# Tuning a minibinder against homoserine kinase

The target was homoserine kinase from Marivirga.

Target sequence: MNKIKVFAPATIANVGPGYDILGLALEGVGEHLEMELLDSDEIIIHPIPDYPDLPLTPNENIAGIVAKAMLNHLGRKQGLSIKIQKAVKPGSGLGSSGCTAAATAFALNELLDTAFTPLELVEFAMLGEKATSGKAHADNVAASLMGGFCIIKSYHPLEILNIPFPKDLQIVVAHPQIEVKTADSKKILKKEMILPDVITQMGNIAALISGLTTSNFDWIRSGMNDLIAEPIRSYLIPGFRQAKSLAMENGALGCSISGSGPSIFAFCEDANQAIEIGDKWSQYYTGLEVDSVIYSSKINPKGTHKIESS

Starting binder: MREGGYRAVAAPVDRGNLKGTLIAVPAEDEPNRVFVILPYRDEKGRMKVDVLELNLSDEEVERLFDAVERLR

Folding the sequences together gives this model.
């Protein structure tokens, strides 16, 4: 095998109360990556369709950074041709950089027939996240690579829990075309939290996780409240409050910000309900003269995977 | 001026390229560290949001909030 094509799913991070510790993979939304072994020592990253401003030099491109880290770890020099096809916009809050990092780590491990564990692949992918966002976050890359619903239990040592979830849980996402700097989303967050609020947040996480693992939609609803990021980051997303009200008034289990935003997501019990919420979100943002992209999805149990080989 | 868990003031702005709701909100855990949130459209009509971080004296915080209130 000298060529592989992979799909890495887009992701929702934080997922309500789970700031920095929760991530899930989406169905039908993500990134395709093709990787081919070359006879040279060069890593070549081809122009990325629709995103001409993304860097293509291996030391600046996420795929190049991850691939070089893996090759250096192996003590190998290997030329690679990398073609990236993105379906989610960088800066969307849907884990665009995490997709590229996960896809690269998985593809190279498969092509070289190396025995890196899924956890080791996540660690390599986190180097790509560090290079682009300044922090080695695991939530998006773990969910993209492993699939399903992930808990980042700890970073040192890295420990990731894949939990059961309702297979029919519906997810609707709106990506309003609003540009917000990731650095601004980070700097606006509080650094300290009073103990009563910490206790409330822990209760919300416990209810959400218990609801997911037992398919108890009332407990999911009870847990979908965030005291850390949503209260302040909601100011960075024009129309967020009304968009959330529309989702909740139309029966959503919960609604929050995807990652650092600007994407918004809602959990729904029913596919028709998710579609209706998506239509109302699209109509709402159109009325604000803001373009939006709507995704209807579910939790993807199958993370990054091979599509074809030659 | 306080609402719920955050002390925030908001005012409509339609002046030059600033178009939308301007928001001044102090950091919950650092009330003299104030964020001014600026939604605007660029010359191509794209919606953007900028954030200014200000470290202010108690008097300067009150003056900022009074100034934003006058825009309402």
């Amino acid at each position: 095998m000298n060529k592989i094509k992979v799909f890495a799913p887009a992701t929702i991070a934080n997922v309500g109360p789970g700031y920095d510790i929760l991530g899930l993979a989406l169905e039908g939304v993500g990134e395709h990556l093709e990787m081919e072994l070359l006879d040279s020592d060069e890593i070549i990253i081809h122009p990325i369709p629709d995103y001409p401003d993304l860097p293509l030099t291996p030391n600046e491109n996420i795929a190049g950074i991850v691939a070089k880290a893996m090759l250096n770890h192996l003590g190998r020099k290997q030329g690679l041709s990398i073609k990236i096809q993105k379906a989610v916009k960088p800066g969307s809050g849907l884990g665009s950089s995490g997709c590229t990092a996960a896809a690269t780590a998985f593809a190279l491990n498969e092509l070289l027939d190396t025995a890196f564990t899924p956890l080791e692949l996540v660690e390599f992918a986190m180097l790509g996240e560090k290079a682009t966002s300044g922090k080695a976050h695991a939530d998006n890359v773990a969910a993209s690579l492993m699939g399903g619903f992930c808990i980042i239990k700890s970073y040192h040592p890295l420990e990731i829990l894949n939990i059961p979830f309702p297979k029919d849980l519906q997810i609707v996402v709106a990506h309003p075309q609003i540009e917000v700097k990731t650095a601004d989303s980070k700097k606006i967050l509080k650094k300290e939290m009073i103990l009563p609020d910490v206790i409330t947040q822990m209760g919300n996480i416990a209810a959400l996780i218990s609801g997911l693992t037992t398919s108890n939609f009332d407990w999911i609803r009870s847990g979908m409240n965030d005291l850390i990021a949503e209260p302040i980051r909601s100011y960075l997303i024009p129309g967020f409050r009304q968009a959330k009200s529309l989702a909740m008034e139309n029966g959503a289990l919960g609604c929050s910000i995807s990652g650092s935003g600007p994407s918004i997501f809602a959990f729904c019990e029913d596919a028709n309900q998710a579609i209706e919420i998506g239509d109302k979100w699209s109509q709402y943002y159109t009325g604000l003269e803001v373009d939006s992209v709507i995704y209807s999805s579910k939790i993807n149990p199958k993370g990054t995977h091979k599509i074809e080989s030659s | 001026m306080r609402e719920g868990g955050y002390r925030a003031v908001a005012a409509p702005v339609d002046r030059g390229n600033l178009k939308g709701t301007l928001i001044a909100v102090p950091a919950e855990d650092e009330p003299n560290r104030v964020f001014v949130i600026l939604p605007y459209r660029d010359e191509k009509g794209r919606m953007k949001v900028d954030v200014l971080e200000l470290n202010l004296s108690d008097e300067e915080v009150e003056r900022l909030f009074d100034a934003v209130e006058r825009l309402r």

Every structure and binding outcome here was computed, with no measured affinities behind them.

## The fourth and fifth strands and an outlying loop

The first variant, K48L, replaced a lysine on the binder's fifth strand that formed a salt bridge with the target's Glu179. Predicted affinity stayed about level, and Lys48 was kept. Leucine still lay against Glu179, suggesting that the charge pair added little.

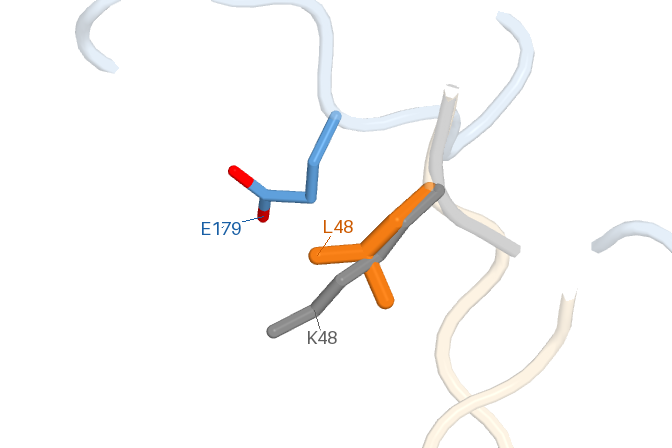
K48L beside target Glu179, with the old side chain in gray, the new one in orange and the target in blue. Each close-up shows one of several predicted models, with close polar atoms joined by dashes; some don't hold up in repeat predictions, and the text doesn't count them.

On the fourth strand, I37W changed an isoleucine that rested against the target's Ile188, Tyr235 and Leu236. The variant scored far below the starting design. Tryptophan reached the same residues, but binder Glu28 lost its salt bridge to target Lys190. The bulky ring probably fitted this hydrophobic patch only by disturbing its surroundings.

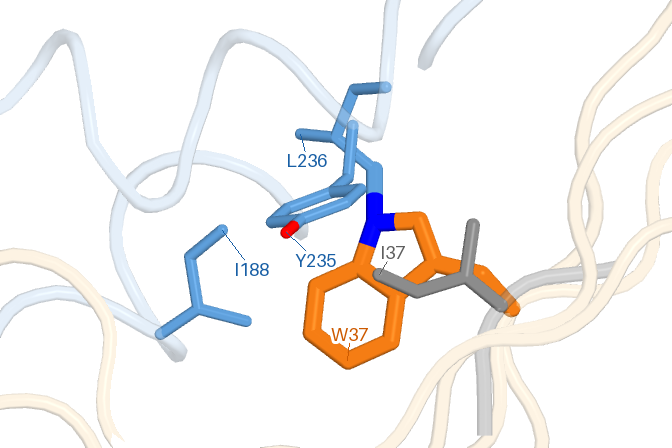
I37W with target Ile188, Tyr235 and Leu236.

N17G removed a binder loop side chain that had no lasting contact with the target. The predicted effect was negligible, and the swap was set aside. Glycine made no stable contact either, as might be expected away from the interface.

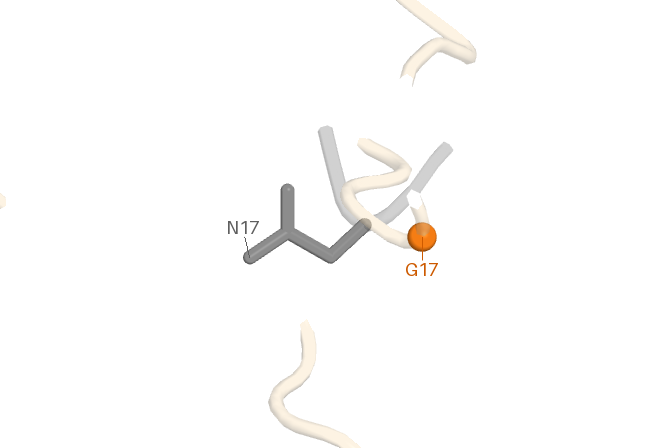
N17G, with no target residue near enough to draw.

V49D altered a fifth-strand valine whose backbone hydrogen-bonded to that of target Glu179 and whose side chain sat against Val180, Leu236 and Pro238. Predicted affinity fell steeply. The binder could no longer be placed reliably, perhaps because burying a carboxylate among nonpolar groups strips away its water with little in return.

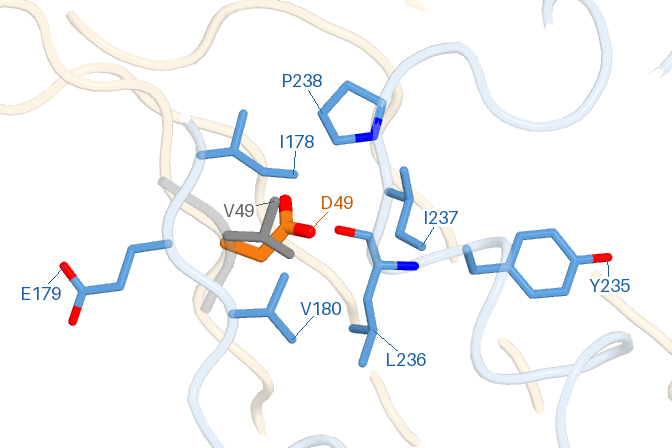
V49D among target residues including Glu179, Val180, Leu236 and Pro238.

## The loop near target Lys191 and the surface around Tyr235

D29Q neutralized a binder loop aspartate that only grazed the target's Lys191 and Glu192. It was predicted to improve binding, and this variant became the working design. Gln29 brushed target Ile194 instead. Removing a negative charge near Glu192 may have helped, though such faint contacts offered no firm explanation.

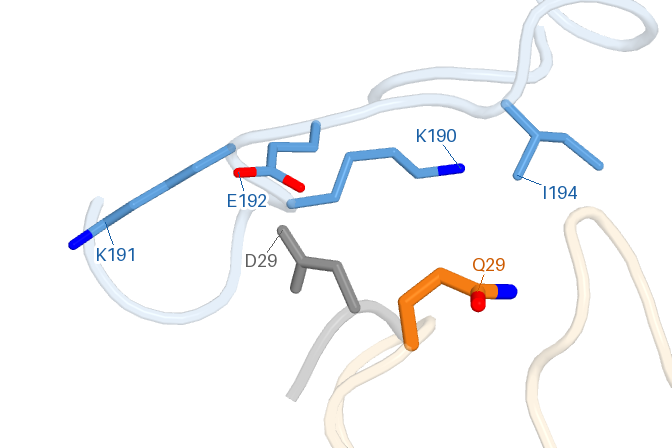
D29Q with target Lys190, Lys191, Glu192 and Ile194.

Next came A8S/P39Q. Binder Ala8, on the second strand, touched target Tyr235, while Pro39, on the fourth, had no consistent partner. Predicted affinity rose, and both swaps joined the working design. Ser8 kept the contact and added a hydrogen bond to Tyr235, while Gln39 bonded to that tyrosine's backbone and leaned on target Pro238. Either hydrogen bond could have contributed, as could relieving a strand of proline, but neither swap was tested alone.

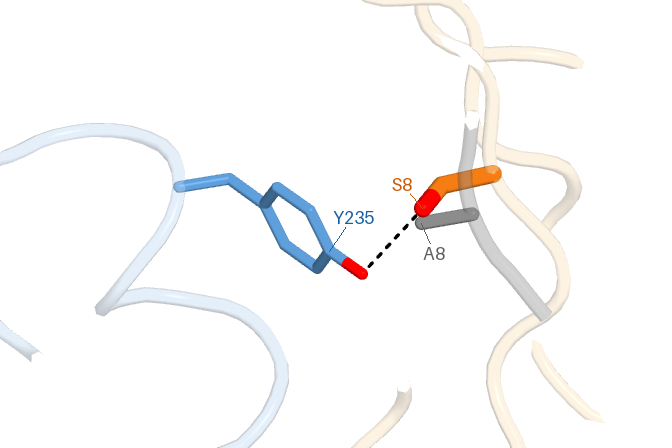
A8S beside target Tyr235.

## The strands facing target Glu179 and Leu236

R46K exchanged one positive side chain for another at a fifth-strand position that then had no steady hold on the target. The variant scored about even with the working design, so Arg46 stayed. Lysine only skimmed target Glu179, apparently too lightly to matter.

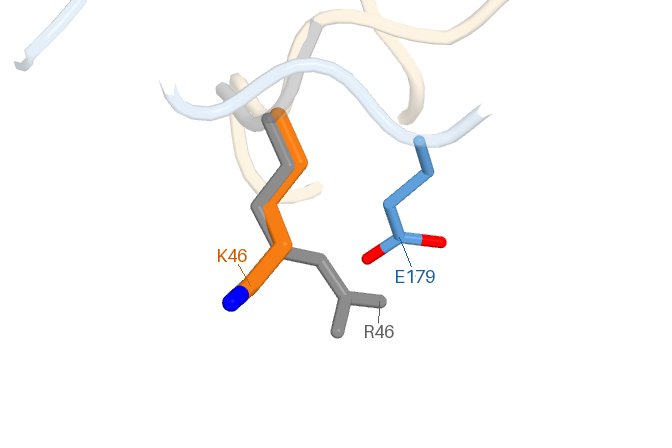
R46K beside target Glu179.

V49W enlarged the binder valine that paired with the target's Glu179 backbone and nestled against Val180, Leu236 and Pro238. The predicted effect was strongly negative. No dependable bound arrangement emerged. Hydrophobicity alone seemed insufficient here, probably because the space was too small for tryptophan.

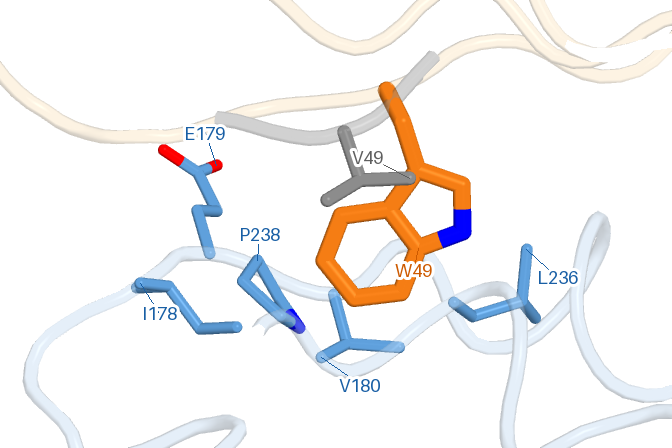
V49W with target Ile178, Glu179, Val180, Leu236 and Pro238.

R41N shortened a fourth-strand arginine that hydrogen-bonded to the backbone of target Leu288 and Glu289 and lay along the latter. Predicted affinity hardly moved, and the working design kept Arg41. Asparagine held none of those contacts, which suggested that they were dispensable, perhaps because water could satisfy the same groups.

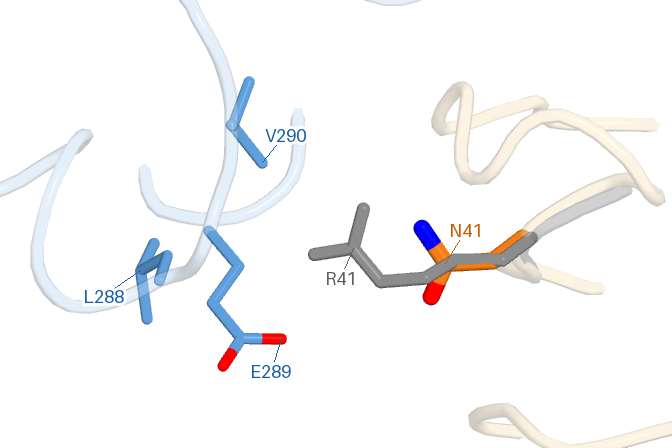
R41N with target Leu288, Glu289 and Val290.

F35M/R46M put methionine in place of binder Phe35, which pressed on the target's Lys187 and Ile188, and Arg46, which had no regular partner. The pair was predicted to impair binding. Met35 retained only Ile188, Met46 met target Glu179, and binder Glu28 lost its salt bridge to target Lys190. Losing the broad aromatic face on the fourth strand was a plausible cause, but its effect could not be separated from losing the charge at position 46.

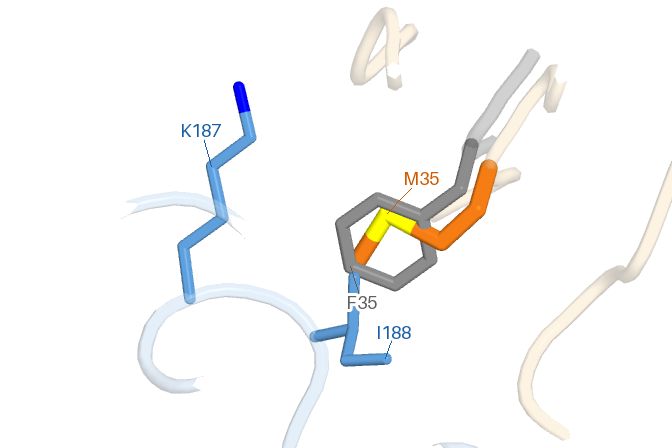
F35M with target Lys187 and Ile188.

E3K/I37R introduced positive charges at binder Glu3, a first-strand residue in fleeting contact with target Pro231 and Arg241, and at Ile37, seated against target Ile188, Tyr235 and Leu236. This variant scored far below the working design. Its placement was too uncertain to read contacts from. Arginine probably suited the hydrophobic patch poorly, although Lys3 might also have been repelled by Arg241.

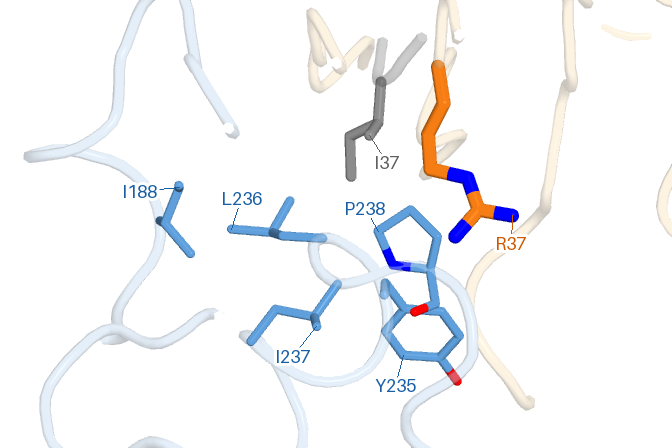
I37R among target residues including Ile188, Tyr235 and Leu236.

V49H returned to the binder valine between the target's Glu179 backbone and its Val180, Leu236 and Pro238 side chains. Predicted affinity fell sharply. Histidine hydrogen-bonded to the Glu179 backbone and touched Val180 and Leu236, but the backbone-to-backbone pairing and the Pro238 contact disappeared. Binder Ile37 also lost hold of target Ile188 and Tyr235. Together with the aspartate and tryptophan results, this pointed to a site needing a side chain both compact and nonpolar.

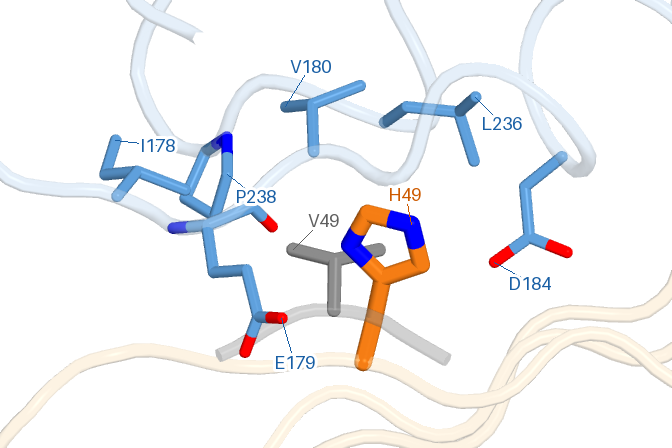
V49H among target residues including Glu179, Val180, Leu236 and Pro238.

D50R reversed the charge of a fifth-strand aspartate that formed a salt bridge with target Lys181 but sat close to the negative Asp184. The predicted effect was roughly neutral, and Asp50 remained. Arginine bridged to target Glu179 while lying against the positive Lys181, so it seemingly traded one mix of attraction and repulsion for another.

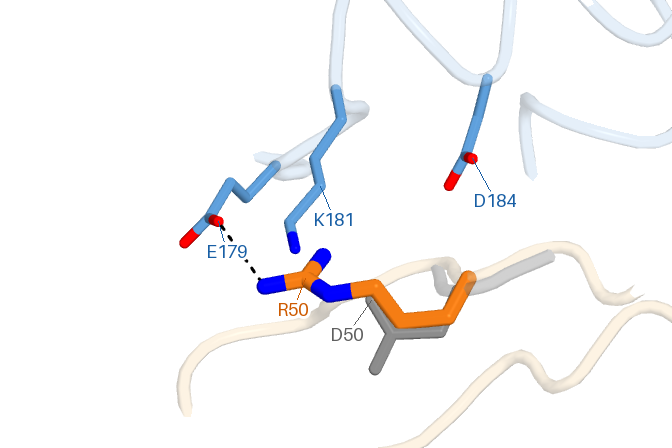
D50R with target Glu179, Lys181 and Asp184.

## The third strand and its adjoining loop

P26Y replaced a proline on the binder's third strand that made no sustained target contact. The variant scored above the working design and took its place. Tyr26 had no stable target partner either, but elsewhere binder Met1, Tyr6 and Gln29 settled against target Arg241, Lys190 and Ile194, respectively. Meanwhile, binder Glu28 lost its bridge to Lys190, and Phe35 its contact with target Lys187. The benefit was presumably indirect, perhaps a small adjustment of the sheet once proline was gone.

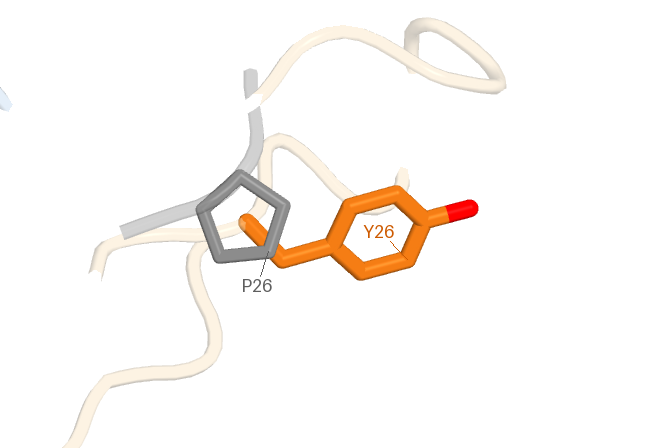
P26Y, with no target residue close enough to show.

E30L changed a binder loop glutamate that lay against the target's Lys190 and Lys191 and hydrogen-bonded to the backbone of Lys191 and Glu192. The swap was predicted to impair binding severely. Leucine found no lasting contact, the binder shifted on the target, and its Met1 and Glu3 lost their interactions with target Arg241. Glu30 had probably anchored the loop through hydrogen bonds that a leucine side chain could not supply.

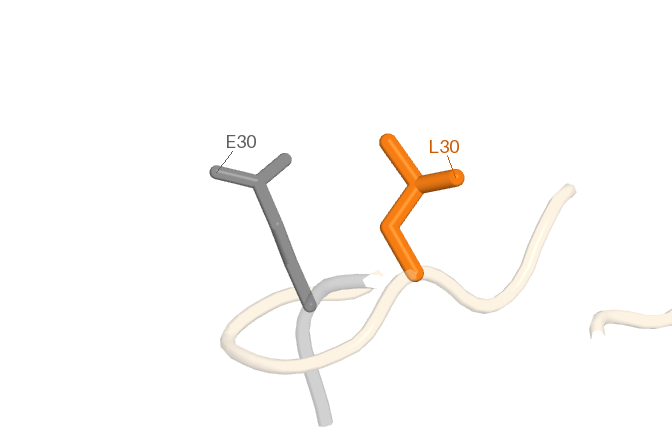
E30L, with the old binder overlaid on the new pose and no target residue near enough to draw.

## The whole interface

The best design carried A8S/P26Y/D29Q/P39Q. It scored far above the starting binder, and its interface was predicted with confidence.

Final binder: MREGGYRSVAAPVDRGNLKGTLIAVYAEQEPNRVFVILQYRDEKGRMKVDVLELNLSDEEVERLFDAVERLR

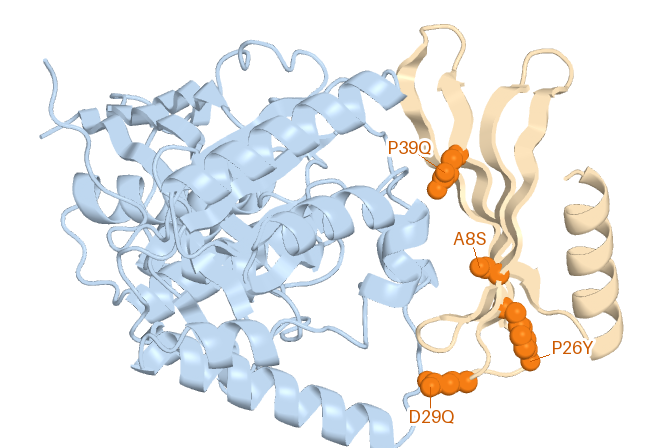
The final complex, with the target in pale blue, the binder in pale orange and the side chains changed from the start as orange spheres.

The predictions favored a binder strand paired with the backbone of target Glu179, backed by compact hydrophobic side chains: Val49 against the target's Val180, Leu236 and Pro238, and Ile37 against its Tyr235 and Leu236. An aromatic residue at binder position 35, beside target Ile188, also looked useful, though it was only changed as part of a pair.

Around that core, they favored polar binder residues able to hydrogen-bond: Glu30 at the target's Lys191 and Glu192 backbone, Gln29 near its Ile194 and Asp197, and Ser8 together with Gln39 at its Tyr235. Tyrosine was preferred to proline at binder position 26, while positions 41, 46, 48 and 50 tolerated the single swaps tried. The predictions argued most strongly against bulky or polar replacements for Val49, a large ring or possibly a charge in place of Ile37, and a nonpolar substitute for Glu30.